The target was the protein component of bacterial ribonuclease P, the enzyme that trims the 5′ ends of precursor tRNAs. Its binding site spanned helices rich in lysine, arginine and tyrosine, a neighboring strand and the C-terminal tail.

Target sequence: MQKTIVLTLNKDYRRLYYKGKSAVDPALVTYALRNRIPGQNRIGITVTKKIGKAVIRNRCKRVIRAAYRLLEPQLPEGWDFIFVARGKTANIKSTDLIPVMKKQIESLTKKNQDAASPKKKQEKKSREPQA

The starting binder was a 65-residue miniprotein with two helices and a short closing strand: NEEEEEEEEELERKFWKAVMSLMKTYEELIEFAEKQGDEELAEKLEEEADAIWKQMLEFFGIEQE

Structure prediction before any mutation:
Amino acid sequence: MQKTIVLTLNKDYRRLYYKGKSAVDPALVTYALRNRIPGQNRIGITVTKKIGKAVIRNRCKRVIRAAYRLLEPQLPEGWDFIFVARGKTANIKSTDLIPVMKKQIESLTKKNQDAASPKKKQEKKSREPQA
Amino acid sequence: NEEEEEEEEELERKFWKAVMSLMKTYEELIEFAEKQGDEELAEKLEEEADAIWKQMLEFFGIEQE
């Protein structure tokens, strides 16, 4: 059973950004939204050009992918994620990113599925202000 | 100059929020067209939403993978 595939459709990215919940850290922003695909997660990775040149941007992507791959066996199924690189992402190892990503995913996906607080301030954040 | 940077960041946030609101509206219109069986309209609206999204990605210098 395949656990995770790549988000490929722009409409899935659009929906995740405007409808998903997010968590922010100096090394990573994560958006999460429940999907309806049995037994499957989907991920996307985004990097802005202002983070650096292509070598730096590619390192961000590699660090994020490596951290996710190591976490994947512990993660809940049925979720879409977008991971947004920040300036510090290129300067850390994937092993340093793992605890950040794990905490963010646990916060975004754990419990609270029945009665999420309606007073969650700025939960629907646009992507631009943090990166 | 910090004040100018803060004003530019606020303007970009507003623009991002406007784009997100527009994308939500497109999704609702597309869903309505699909429920009405109007596949031609749904496809046209999807193409418009994609075009705007691509322009936004270029404007902000965003790479998606």

All structures and outcomes here were computed, and no affinity was measured. Every mutation was made in the binder, on top of the best design so far.

Trial 1 put phenylalanine in place of Lys24, which lay against target Tyr18, and tryptophan in place of Glu46, which touched target Lys11 and formed a salt bridge with Arg14. The predicted binding verdict was unfavorable. The binder could not be placed reliably, perhaps because it had lost an acid facing basic residues.

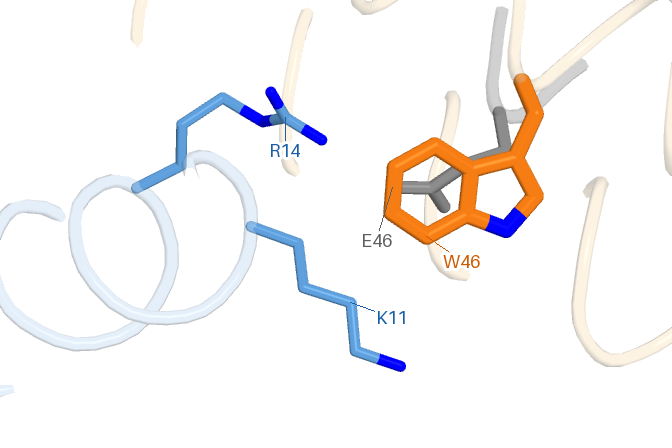
Tryptophan in place of Glu46 near target Lys11 and Arg14, with the old side chain gray, the new one orange and target residues blue. These views use one predicted model apiece and draw its polar contacts as dashes; the text goes by what most predictions agree on, which may be fewer bonds.

Trial 2 used leucine in place of Glu46, arginine in place of Glu63 and aspartate in place of Glu65. On the target, Glu46 had paired with Arg14, Glu63 with Arg57 and Lys61, and Glu65 with Lys61 and Arg65. Bearing these mutations, the binder was predicted to bind far less strongly. Its position was uncertain, though arginine facing a positive patch was a plausible culprit.

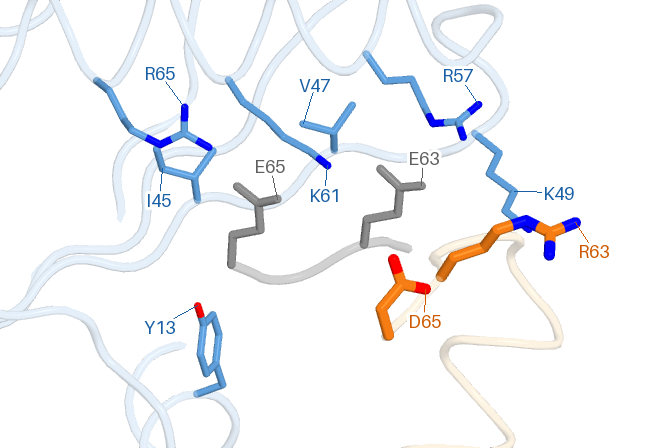
Arginine in place of Glu63 and aspartate in place of Glu65, overlaid on the earlier pose near target Arg57, Lys61 and Arg65.

Trial 3 placed aspartate in place of both Trp16, which rested on target Tyr17, and Glu63, the partner of target Arg57 and Lys61. Once they were introduced, the predicted interaction weakened. No dependable complex emerged; losing an aromatic contact or shortening the acid's reach could have been responsible.

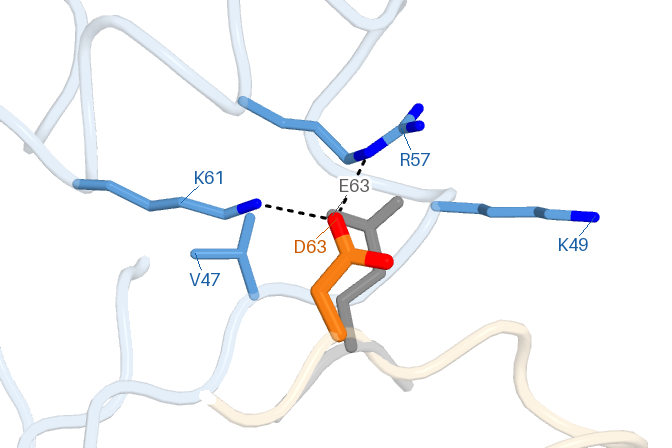
Aspartate in place of Glu63, near target Val47, Arg57 and Lys61.

Trial 4 tested tryptophan in place of Asp50, which formed a salt bridge with target Arg14. The computed verdict was strongly unfavorable. The binder found no convincing pose, suggesting that a bulky, uncharged ring was a poor substitute for this small acid.

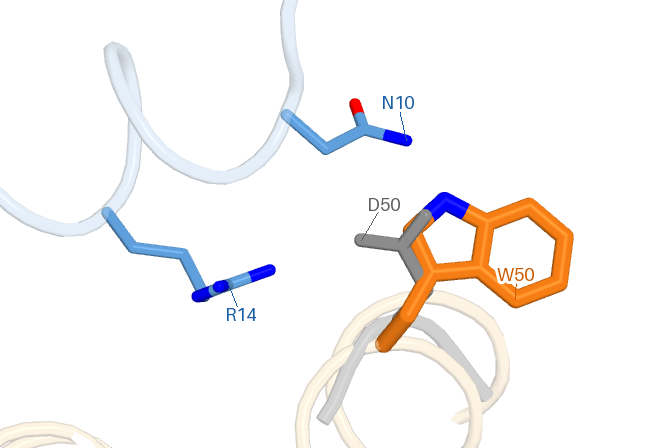
Tryptophan in place of Asp50, beside target Asn10 and Arg14.

Trial 5 repeated tryptophan in place of Asp50, the partner of target Arg14, and added arginine in place of Lys24, next to target Tyr18. This binder was expected to bind far less strongly. Its placement was again unresolved, and the tryptophan alone had been enough to do that.

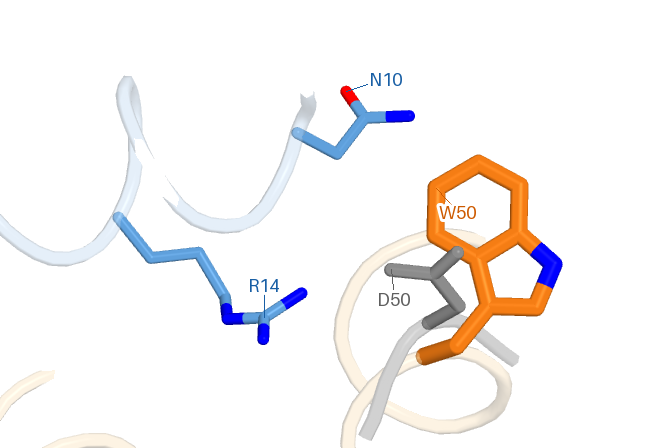
Tryptophan in place of Asp50 in trial 5, with target Asn10 and Arg14.

Trial 6 combined proline in place of Glu27, which leaned on target Tyr18, with serine in place of Asp50, which paired with target Arg14. With these in, the modelled interaction weakened. There was no trustworthy structure to inspect, but proline tends to disrupt helices and serine lacks aspartate's charge.

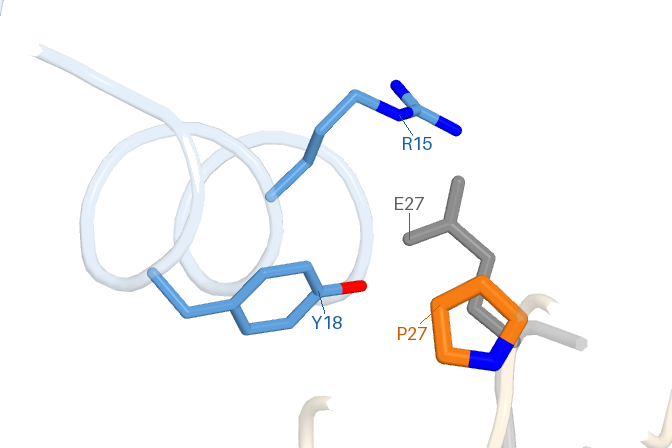
Proline in place of Glu27, near target Arg15 and Tyr18.

Trial 7 put aspartate in place of Glu27, that same neighbor of target Tyr18. The predicted verdict was strongly favorable, and this became the best design so far. Asp27 kept the contact with Tyr18, added a hydrogen bond to it and formed a salt bridge with target Arg14. Binder Met23 also settled against Tyr18. Being one carbon shorter apparently positioned the carboxylate to serve both target residues.

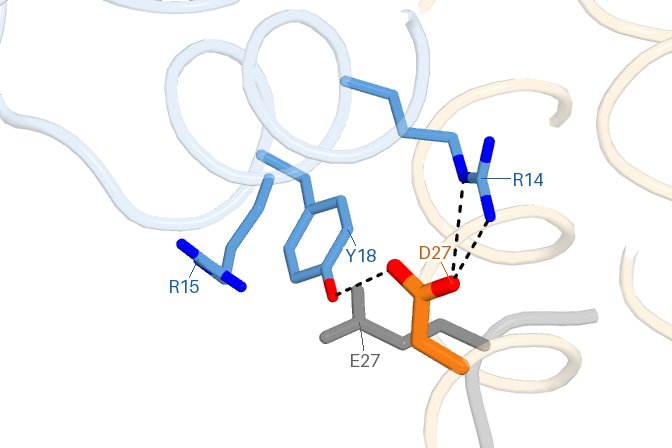
Aspartate in place of Glu27, among target Arg14, Arg15 and Tyr18.

Trial 8, now built on Asp27, brought aspartate in place of Glu58, tyrosine in place of Ile62 and glutamine in place of Glu65. Glu58 had no lasting contact, Ile62 touched target Thr46, and Glu65 paired with target Lys61 and Arg65. The resulting binder was predicted to bind less strongly. Tyr62 additionally reached target Thr48, but Gln65 kept only a backbone hydrogen bond to target Ile45, and binder Asp50 lost its hold on target Asn10. The missing salt bridges probably outweighed the extra packing.

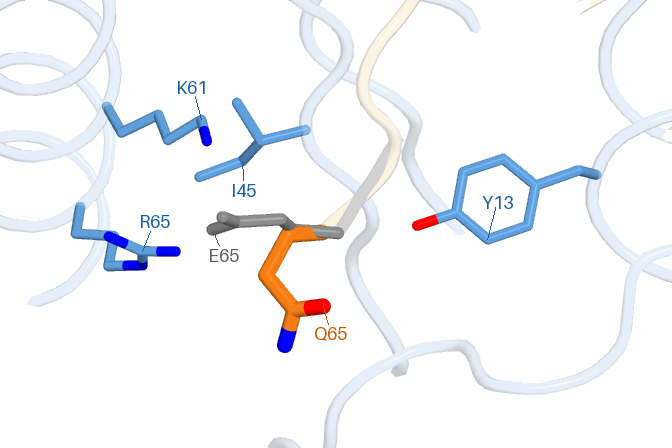
Glutamine in place of Glu65, near target Ile45, Lys61 and Arg65.

Trial 9 used glutamate in place of Lys17, which made no regular contact, and lysine in place of Glu63, which paired with target Arg57 and Lys61 and bonded to the backbone of Val47. Once these went in, the computed interaction weakened sharply. Glu17 stayed clear of the target, while Lys63 lost the salt bridges and backbone bond, only grazing target Ile45 and Lys61. Charge repulsion was the likely reason.

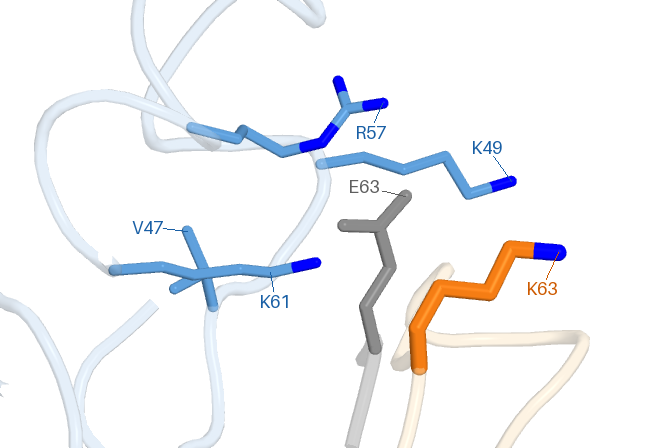
Lysine in place of Glu63, near target Val47, Arg57 and Lys61.

Trial 10 introduced isoleucine in place of Ala49, which just brushed target Arg14, and arginine in place of Ile62, which sat on target Thr46. The predicted verdict was strongly unfavorable. Ile49 pressed against Arg14 and Arg62 still met Thr46, but binder Asp50 let go of target Asn10. Crowding or added positive charge may have hurt, though the contacts did not explain so large a drop.

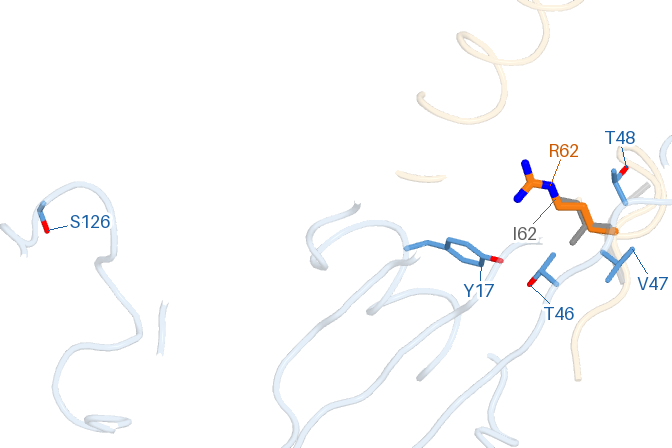
Arginine in place of Ile62, near target Thr46, Val47 and Thr48.

Trial 11 put phenylalanine in place of both Trp16 and Trp53, and histidine in place of Gln64. On the target, Trp16 had touched Tyr17; Trp53 had nestled among Asn10, Tyr13, Arg14 and Tyr17; and Gln64 had hydrogen-bonded to Asn10 while touching Tyr13 and Thr46. Bearing these mutations, the binder was predicted to bind more strongly, and all three were carried forward. Phe53 kept the same neighbors, and Phe16 added the target's tail from Arg127 to Pro129. His64 traded the Asn10 bond for packing and a hydrogen bond with target Tyr17. Smaller rings at 16 and 53 may have fitted more snugly, but no single mutation could be credited.

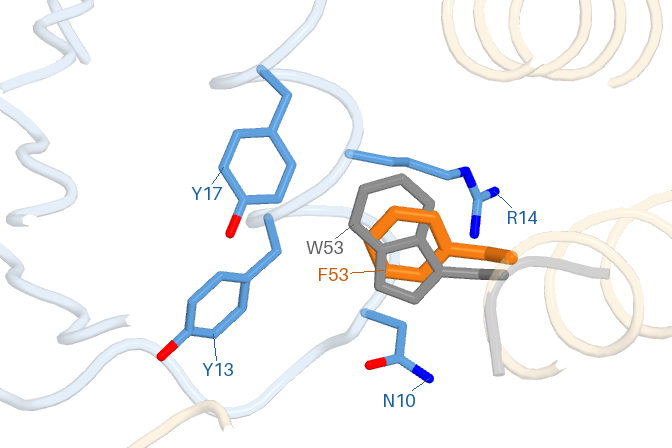
Phenylalanine in place of Trp53, among target Asn10, Tyr13, Arg14 and Tyr17.

Trial 12 combined tyrosine in place of Arg13, valine in place of Glu46 and asparagine in place of Asp50. These had respectively touched target Glu128, paired with Arg14 and hydrogen-bonded to Asn10. With them introduced, the predicted interaction weakened greatly. The new tyrosine still met Glu128, but Val46 lost contact, Asn50 switched its bond to Arg14, and binder Phe16 lost part of its hold on the tail. Removing two acids near Arg14 was probably costly.

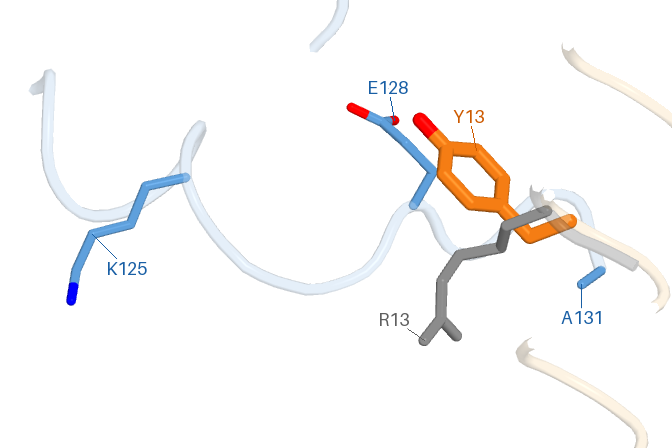
Tyrosine in place of binder Arg13, near target Lys125, Glu128 and Ala131.

Trial 13 tried phenylalanine in place of Asp27, which engaged target Arg14 and Tyr18. The computed verdict was strongly unfavorable. Phe27 lay against Tyr18 but could make neither the hydrogen bond nor the salt bridge. Binder Asp50 picked up Arg14, apparently without making up the loss.

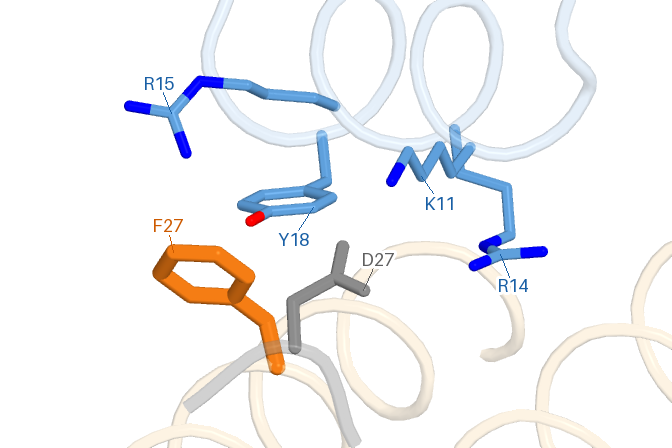
Phenylalanine in place of Asp27, near target Arg14 and Tyr18.

Trial 14 used lysine in place of Glu46, a partner of target Arg14, and glutamine in place of Leu57, which skimmed target Asn10. This binder was expected to bind less strongly. Gln57 remained marginal, Lys46 made no stable contact, and binder Asp50 swapped Asn10 for Arg14. The charge reversal seemed the likelier cause.

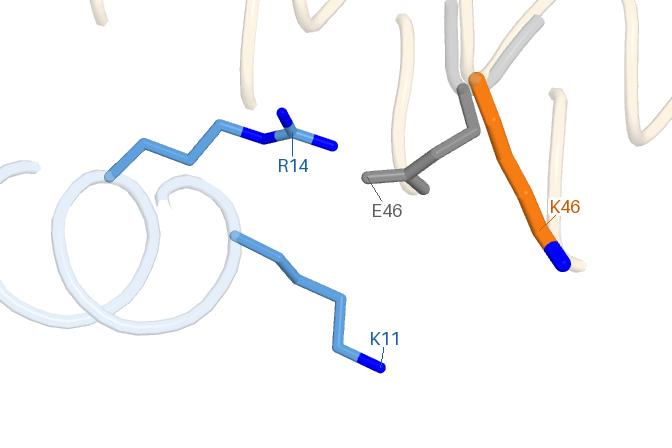
Lysine in place of Glu46, near target Lys11 and Arg14.

Trial 15 put leucine in place of Phe60, which only grazed target Thr48, and aspartate in place of Glu65, which paired with target Lys61 and Arg65 and made backbone bonds to Ile45 and Tyr13. Once they were introduced, the predicted interaction strengthened, and both were kept. Leu60 made no lasting contact. Asp65 retained the Arg65 salt bridge and Ile45 bond and packed against Ile45 and Lys61, but lost the Lys61 salt bridge and Tyr13 bond. These contacts did not clearly explain the gain. Aspartate here had also featured in trial 2, whose loss may therefore have come from the other mutations.

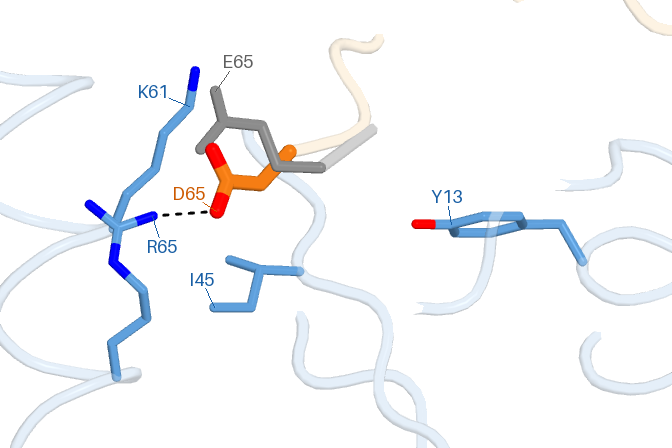
Aspartate in place of Glu65, near target Tyr13, Ile45, Lys61 and Arg65.

Trial 16 used asparagine in place of Glu2, which had no steady partner, and alanine in place of Arg13, which touched target Glu128. The predicted verdict was neutral, so the best design so far stayed. Neither new residue held on to the target, suggesting that this tail contact mattered little.

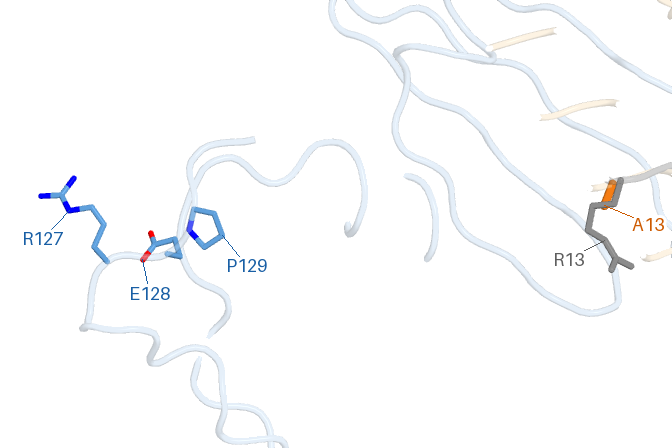
Alanine in place of binder Arg13, near target Arg127, Glu128 and Pro129.

Trial 17 tested leucine in place of Asp50, which hydrogen-bonded to target Asn10. Bearing it, the binder was predicted to bind far less strongly. Leu50 still touched Asn10, but a greasy side chain offered no hydrogen bond and no charge to complement nearby Arg14, which probably explained the drop.

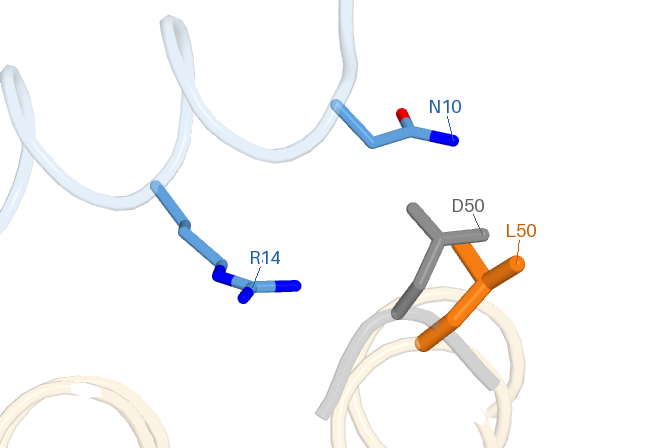
Leucine in place of Asp50, beside target Asn10 and Arg14.

The overall best design came from trial 15 and carried Phe16, Asp27, Phe53, Leu60, His64 and Asp65. It had a confidently modelled interface and was predicted to bind far better than the start.

Final sequence: NEEEEEEEEELERKFFKAVMSLMKTYDELIEFAEKQGDEELAEKLEEEADAIFKQMLEFLGIEHD

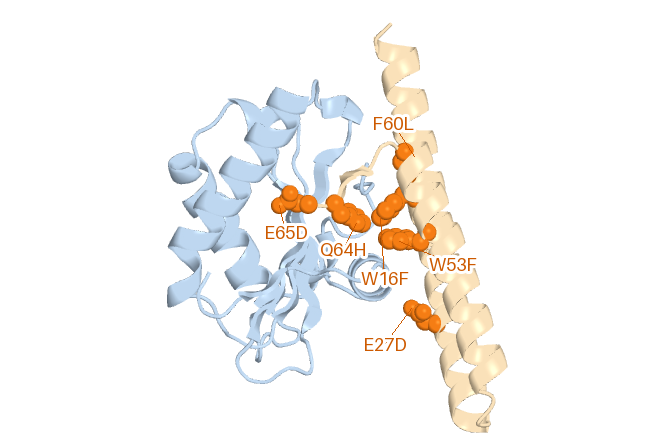
The final complex, with the target pale blue, the binder pale orange and side chains that differ from the start as orange spheres.

For this target, the predictions favored acids flanking an aromatic and hydrophobic center. Around target Arg14, they favored binder Asp27, which also bonded to Tyr18, along with Glu46 and with Asp50 beside Asn10. In the center, binder Phe16, Met20, Met23, Phe53 and His64 covered the patch formed by target Tyr13, Arg14, Tyr17 and Tyr18. At the binder's end, Glu63 and Asp65 bonded to the target strand's backbone while meeting the charges of Arg57, Lys61 and Arg65.

Length appeared to matter as well as charge: aspartate clearly beat glutamate at 27, whereas glutamate remained the choice at 63. The predictions argued against hydrophobic side chains at binder positions 27 and 50 and, though only in combined trials, against positive charge at 46, 62 or 63 and losing the acid at 46 or 65.